The target is phospholipase A2 from Hermetia illucens.

Target sequence: MSSQDWWLILLVLTLNSFCQGNQVLDVTHDVSTSDVKEVDRASLTVPGTKWCGPGNTASGPNDLGVYMETDKCCRAHDNCDNIPSGESKHGLTNNDPFTVLHCDCDKAFYDCLMASKDKVAPVIGENYFLLRSRCYREDYPIKECQEYEKLLIFRRCVKYEVDNSGSKQYQWFNLPFYSDKPFPNYTSRRRFAGDMNTIDDSPANED

Starting minibinder: DDDDDDDSEAFFKLNLAMVRFFKGFATTMEAIIEQLDDKDDEESKELKELIEEIAKAMYEAIKEIIIEAFNQ

Structure prediction before any mutation:
Amino acid sequence: MSSQDWWLILLVLTLNSFCQGNQVLDVTHDVSTSDVKEVDRASLTVPGTKWCGPGNTASGPNDLGVYMETDKCCRAHDNCDNIPSGESKHGLTNNDPFTVLHCDCDKAFYDCLMASKDKVAPVIGENYFLLRSRCYREDYPIKECQEYEKLLIFRRCVKYEVDNSGSKQYQWFNLPFYSDKPFPNYTSRRRFAGDMNTIDDSPANED
Amino acid sequence: DDDDDDDSEAFFKLNLAMVRFFKGFATTMEAIIEQLDDKDDEESKELKELIEEIAKAMYEAIKEIIIEAFNQ
């Protein structure tokens, strides 16, 4: 049996499980397949949180789940400037199946989850940043991407070249994949020497 | 309240497993695609396209499961 046969067999088994709904859950069978209606109502937030989900289950703004550090991250994230799926704002139209947030909020969320010691934080982070590929902010017009982070066919720009001579505008930026690396500073340095004479990303030896 | 924690814990672990499995799959497939690019023949191009179609389908399936769980 070739090595291609092994990974194809694994892929088929996992896709079959996902496509048939909760067939892989037949090992546990009791969780998400028993009564979809009840699971739907009970699954509004990640277990142990009140704010980590499409809405919240909190009884008020100070109500936090047992994973308090992470839940604070989600509470703050829920209050950010956003563009719901199918809506337009700032001259942008969100055609994604998810609400898209301002980039400062997603950066704060990333950093907040990275600092959390709760066991759920990396799960939430890996889930969010795998499935959410972009945010928006006002900045100089993007000319091109200088550097990509890749995951197979999926690419995320982590460094942009901008046109400093243009007017700032709202536009889309990629989000990183979740990792132990810092959230990227993806605004490029100078393209024409002298335009940004205060910032030089070269090592210190030049001066 | 009662035993929601057990059901939620299992869903949480499944979600983690799906996302981490996909990231591992993607990393492994990248290595395979690099070897296929070296060959540059029709069979290698067809296998590369198949891998990419499977990865896209798998990613969309994971999104759909998680969207249904969070957006209901």

All structures and binding outcomes here are computed predictions, and none was measured in an experiment.

## Design 1: F22R

F22, in the binder's first helix, packed against the target's L130 and F154. Replacing it with arginine was predicted to diminish binding. The design had no reliable pose, but a charged group probably suited these hydrophobic neighbors poorly. The starting sequence remained the baseline.

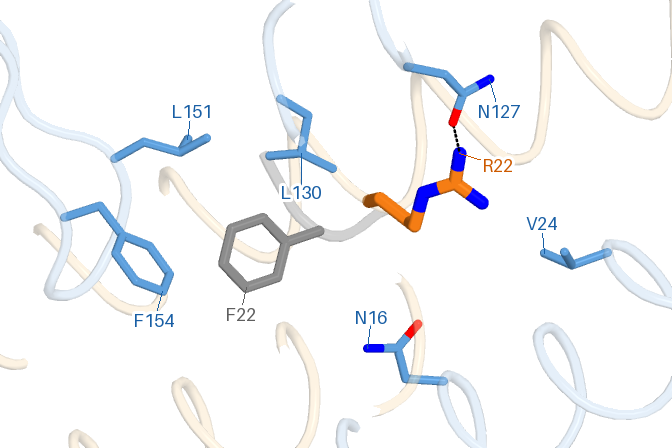
F22R near the target's L130 and F154, with the old side chain gray, the new one orange and target residues blue. Dashes in these pictures mark polar contacts in a single prediction; a bond that most other predictions lack is treated as absent in the text.

## Design 2: S8W, L14H, F25M, E52K

The binder's S8 and L14 had no stable contacts, F25 grazed the target's L152, and E52, in the second helix, lay against the target's I153. Together, the mutations were predicted to be damaging. With the pose uncertain, none could be singled out.

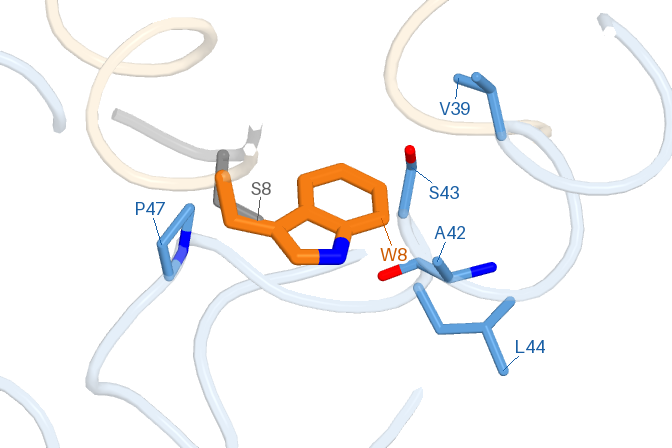
S8W overlaid on the baseline pose, near the target's S43, L44 and P47.

## Design 3: S8Y, E9L, A10N, V19R

Binder V19 rested on the target's N127 and L130. S8 made no lasting contact, while E9 and A10 only brushed the target's P47 and V31, respectively. This set was predicted to weaken binding, and its placement was unclear. Arginine may have crowded the space valine filled, though it was never tested alone.

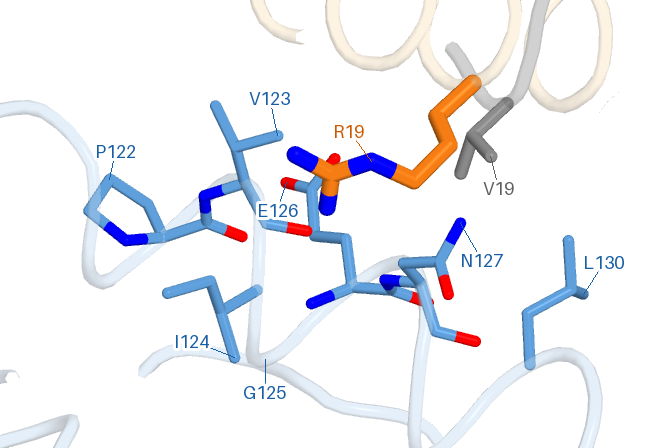
V19R overlaid on the baseline pose, near the target's N127 and L130.

## Design 4: F11V, E30F

Binder F11 had no steady partner, but E30 packed on the target's L151 and L152 and hydrogen-bonded to the L152 backbone. Predicted binding fell. Phenylalanine's side chain cannot form that bond, although without a dependable pose the cause stayed open.

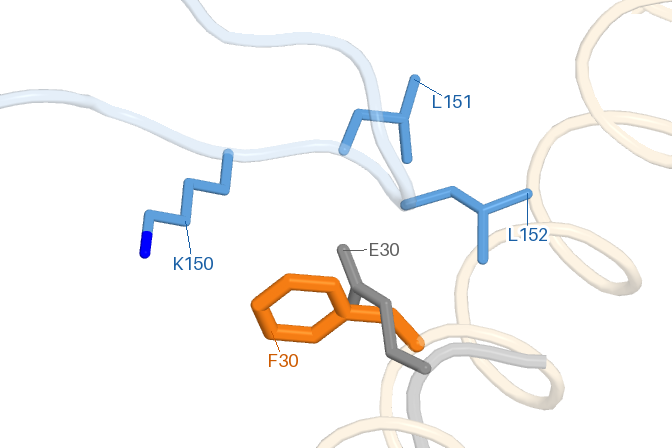
E30F beside the target's K150, L151 and L152.

## Design 5: Y59S, N71Q

Y59, in the binder's second helix, packed against the target's L130 and F154 and hydrogen-bonded to the L130 backbone. N71, in the binder's tail, skimmed the target's P97. The pair was predicted to be damaging. No clear pose emerged, but serine was plausibly too short to replace tyrosine's packing or reach its partner.

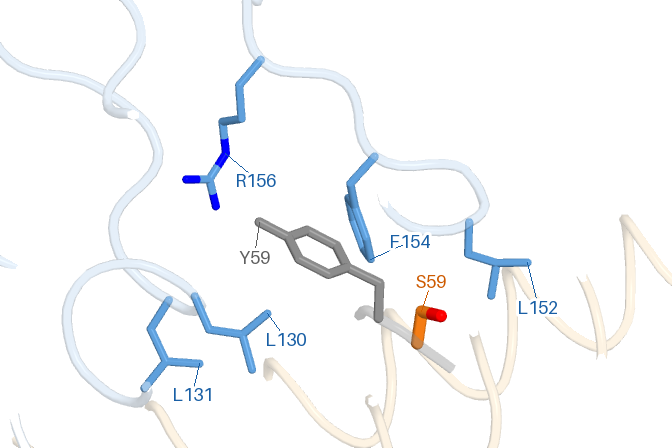
Y59S near the target's L130, L131 and F154.

## Design 6: F12Y, N15Y, F21H, I66M

Binder F12 and I66 touched the target's V46 and L131, respectively. N15 hydrogen-bonded to the target's N127, and F21 had no stable contact. The combination was predicted to be tolerated, with no real gain, so the baseline stayed. The pose was too uncertain to show why.

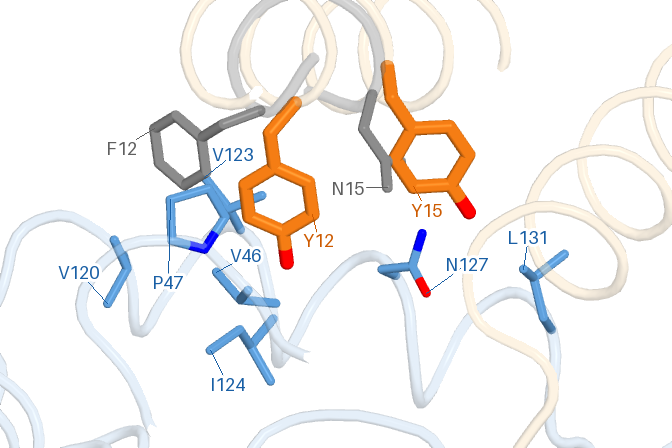
F12Y and N15Y overlaid on the baseline pose, near the target's V46, P47 and N127.

## Design 7: D7L, R20H, F25D, I65M

Binder R20 formed a salt bridge with the target's E126, F25 lightly touched the target's L152, and D7 and I65 had no regular partners. These mutations were predicted to diminish binding, and the pose was unresolved. Losing the salt bridge or placing aspartate near a leucine could each have contributed.

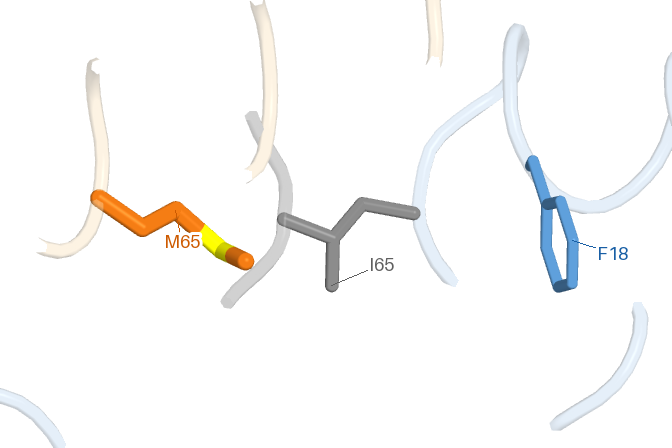
I65M overlaid on the baseline pose, near the target's F18.

## Design 8: F12W

F12, early in the binder's first helix, touched V46 in a target loop. Tryptophan here was predicted to boost binding and became the new baseline. W12 spread across the target's L44, V46 and P47 and hydrogen-bonded to the L44 backbone. Its larger ring and NH donor likely suited a loop offering both nonpolar surface and free backbone carbonyls. The pose shifted too, bringing binder I62 against the target's L131.

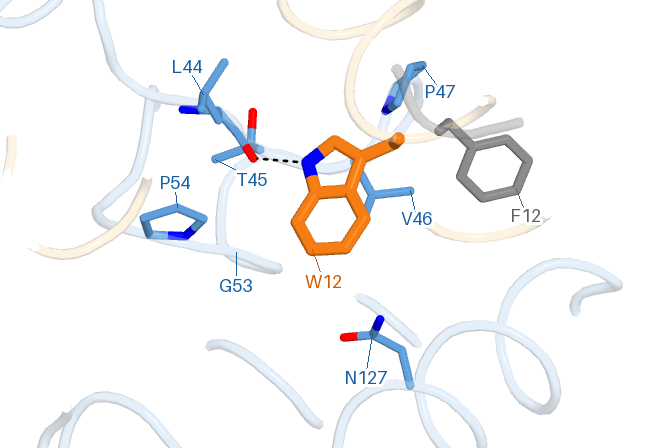
F12W against the target's L44, V46 and P47.

## Design 9: L16F

One turn along, binder L16 packed on the target's V123. The mutation was predicted to be advantageous and was carried forward. In an adjusted pose, F16 kept V123 and also reached the target's V46 and N127, although W12 lost its packing on L44. The broader ring probably filled the space between the target's loop and helix better.

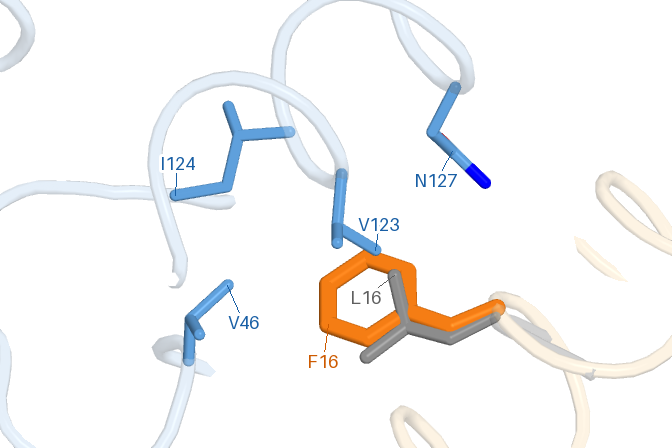
L16F among the target's V46, V123, I124 and N127, with the old binder overlaid on the new pose.

## Design 10: K63Y, I67V

In the binder's second helix, K63 lay against the target's F98 and L131, and I67 against P97 and F98. Predicted binding improved, and both mutations joined the baseline. Y63 added the target's P97, V67 kept isoleucine's partners, and a shift brought binder F70 onto F98. An aromatic ring may suit this hydrophobic patch better than lysine, though neither mutation was tested separately.

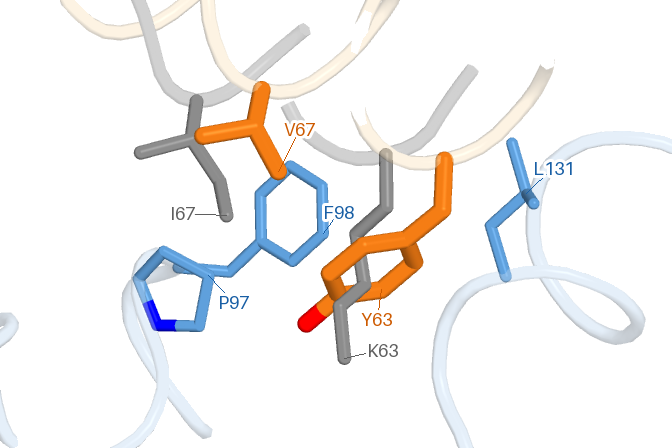
K63Y and I67V beside the target's P97, F98 and L131.

## Design 11: F22N, N71Q

Binder F22 still sat on the target's L130 and F154, and N71 now hydrogen-bonded to the target's P97 backbone. Changing both was predicted to be damaging. N22 made no steady contact, and Q71 merely grazed P97. Either loss could have mattered, but the result fit Design 1 in suggesting that position 22 needed a hydrophobic ring.

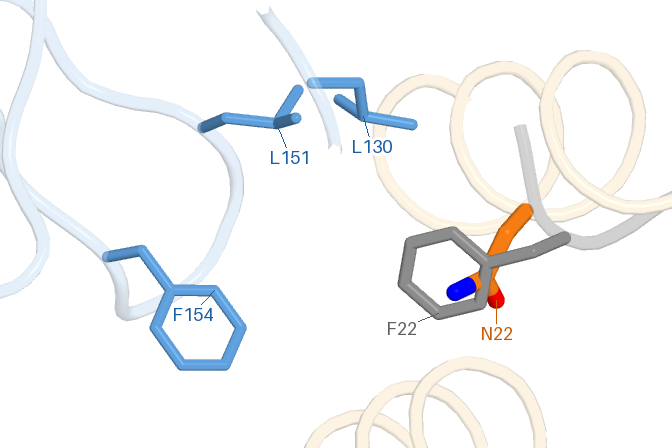
F22N near the target's L130, L151 and F154.

## Design 12: A26L

A26, in the binder's first helix, nestled against the target's L151 and L152. Leucine was predicted to diminish binding sharply. L26 kept those partners and added F154, but the pose moved: binder Y59 lost its packing and hydrogen bond with the target's L130, and E30 stopped packing on L152. The extra bulk probably wedged apart a close fit.

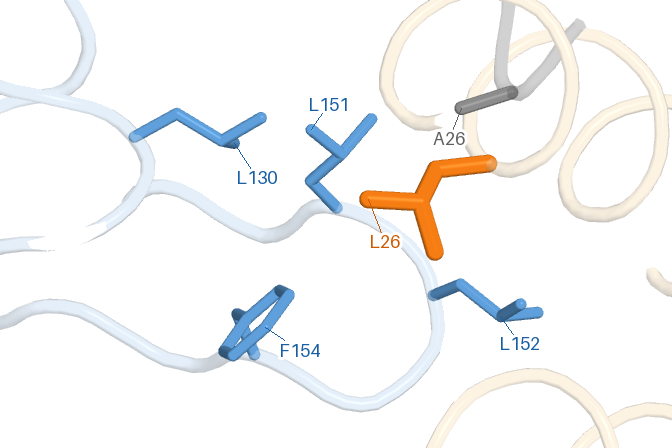
A26L against the target's L151, L152 and F154.

## Design 13: K56I, A69M

In the binder's second helix, K56 packed on the target's I153 and A69 brushed the target's L44. The pair was predicted to be tolerated but was not kept. I56 still touched I153, while M69 found no stable partner. The added hydrophobic bulk apparently had little new to cover.

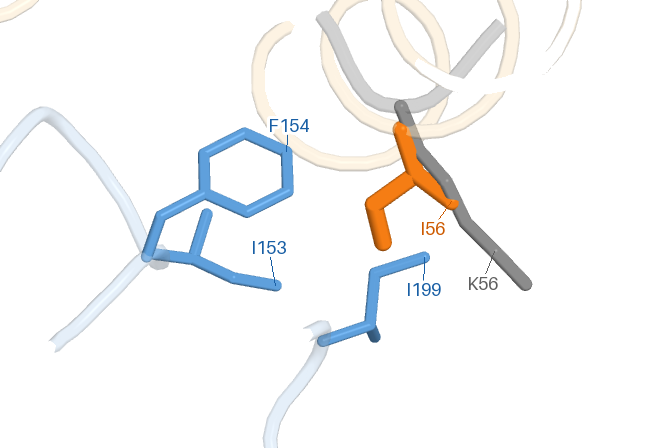
K56I beside the target's I153 and F154, with the old binder overlaid on the new pose.

## Design 14: D2S, S8N, K23R, I66Y

Binder D2 had no steady contact, while S8 packed on the target's L44 and hydrogen-bonded to the T45 backbone. K23 bonded to the target's Y178 backbone, and I66 packed on the target's F98 and L131. This set was predicted to boost binding and became the baseline.

Y66 retained isoleucine's packing and added a hydrogen bond to the target's R132. R23 kept the Y178 bond and also lay against the target's E126. N8 held L44 but lost the T45 bond, and S2 stayed unengaged. Tyrosine's hydroxyl and arginine's reach may both have helped, but the gain belonged to the set.

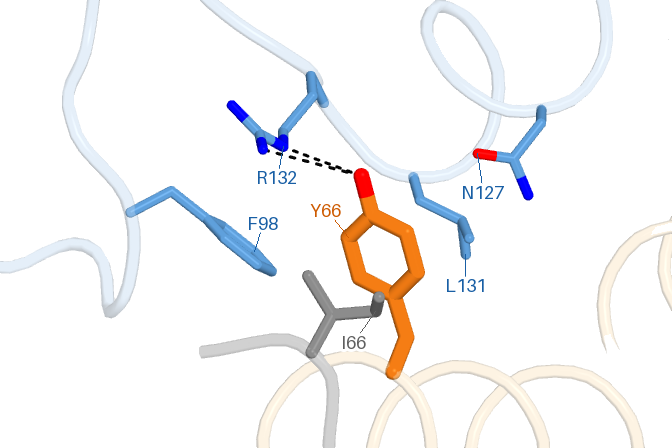
I66Y among the target's F98, L131 and R132.

## Design 15: F22Y

This mutation added a hydroxyl to the binder ring that lay on the target's L130 and F154. Predicted binding was essentially unchanged, and the baseline kept F22. Y22 held both partners despite a shift in pose. Alongside the arginine and asparagine results, this suggested that the ring mattered and the hydroxyl added little.

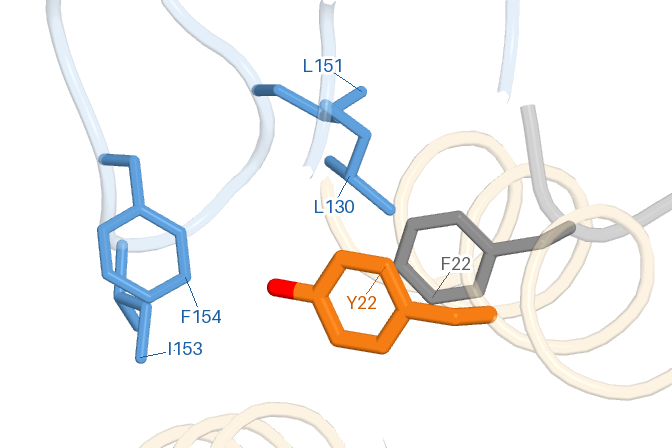
F22Y against the target's L130 and F154.

## Design 16: E30K, I32V, K56T, F70M

Binder E30 packed on the target's L152 and bonded to its backbone. I32 touched the target's W6, K56 grazed I153, and F70 rested on P54. The mutations were predicted to be tolerated, leaving the baseline in place. K30 lost the hydrogen bond and V32 lost W6, while T56 and M70 kept their predecessors' contacts. New packing between binder F25 and the target's L152 may have compensated.

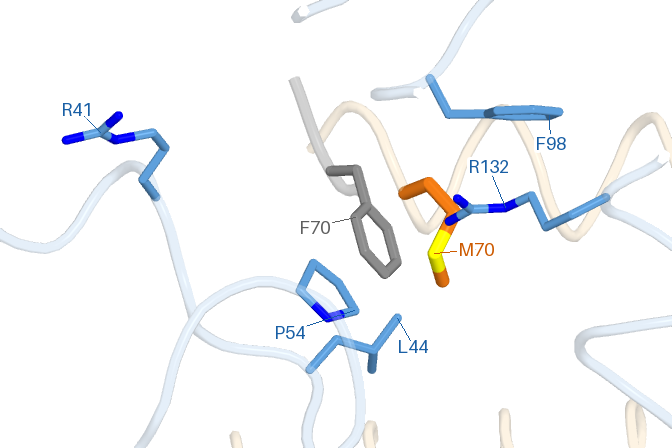
F70M near the target's L44, P54 and F98.

## Design 17: F16Y, E30K, L50V, I51V

Binder F16 packed among the target's V46, V123, I124 and N127, and E30 held the target's L152. Binder L50 and I51 touched W7 and L10, respectively, in the target's N-terminal helix. The design was predicted to diminish binding and was dropped.

Y16 lost I124, K30 only skimmed L152, and neither valine kept its predecessor's partner. As the pose shifted, binder F21 and F25 also lost contacts with that helix. Since E30K had been tolerated in Design 16, the shorter valines or the added hydroxyl seemed likelier causes.

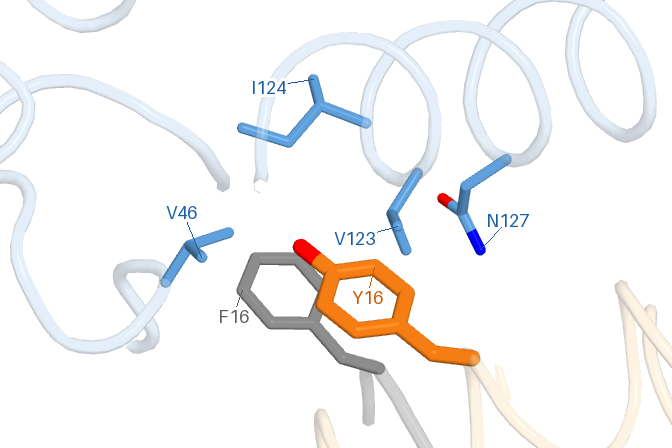
F16Y among the target's V46, V123, I124 and N127.

## The final design

Design 14 was the best overall, carrying D2S, S8N, F12W, L16F, K23R, K63Y, I66Y and I67V. It was predicted to bind far better than the starting sequence, with a confidently modelled interface.

Final sequence: DSDDDDDNEAFWKLNFAMVRFFRGFATTMEAIIEQLDDKDDEESKELKELIEEIAKAMYEAIYEIYVEAFNQ

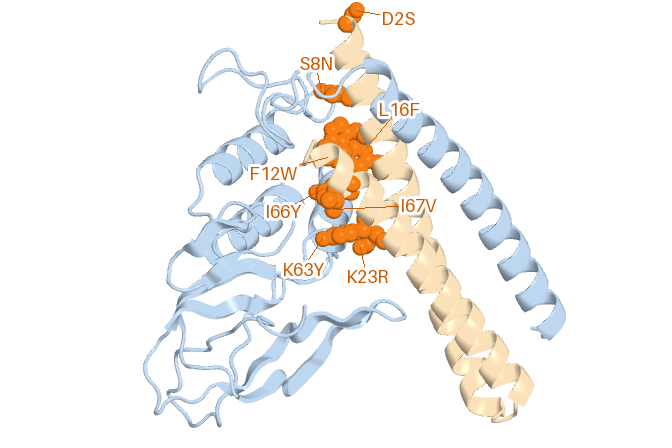
The final complex, with the target pale blue, the binder pale orange and the mutated side chains as orange spheres.

## What this target wants

The predictions favor large aromatics at binder positions 12 and 16, the only places where single mutations helped: tryptophan against the target's L44–P47 loop, and phenylalanine bridging V46 and V123. Binder position 22 wants phenylalanine or tyrosine against the target's L130 and F154, while position 26 wants a small residue beside L151 and L152.

On the binder's second helix, the favored design uses tyrosines. Y59 packs on the target's L130 and bonds to its backbone, Y63 covers F98, and Y66 combines packing with a bond to R132. Binder R20 and R23 meet the target's E126, and L50 and I51 reach its N-terminal helix. The evidence for these comes from grouped mutations, so it is less certain.

The predictions argue against bulk at binder position 26 and charged or small polar residues at 22, and more tentatively against shortening 50, 51 or 59. A hydrophobic side chain helped only where there seemed to be room for it without displacing the rest of the interface.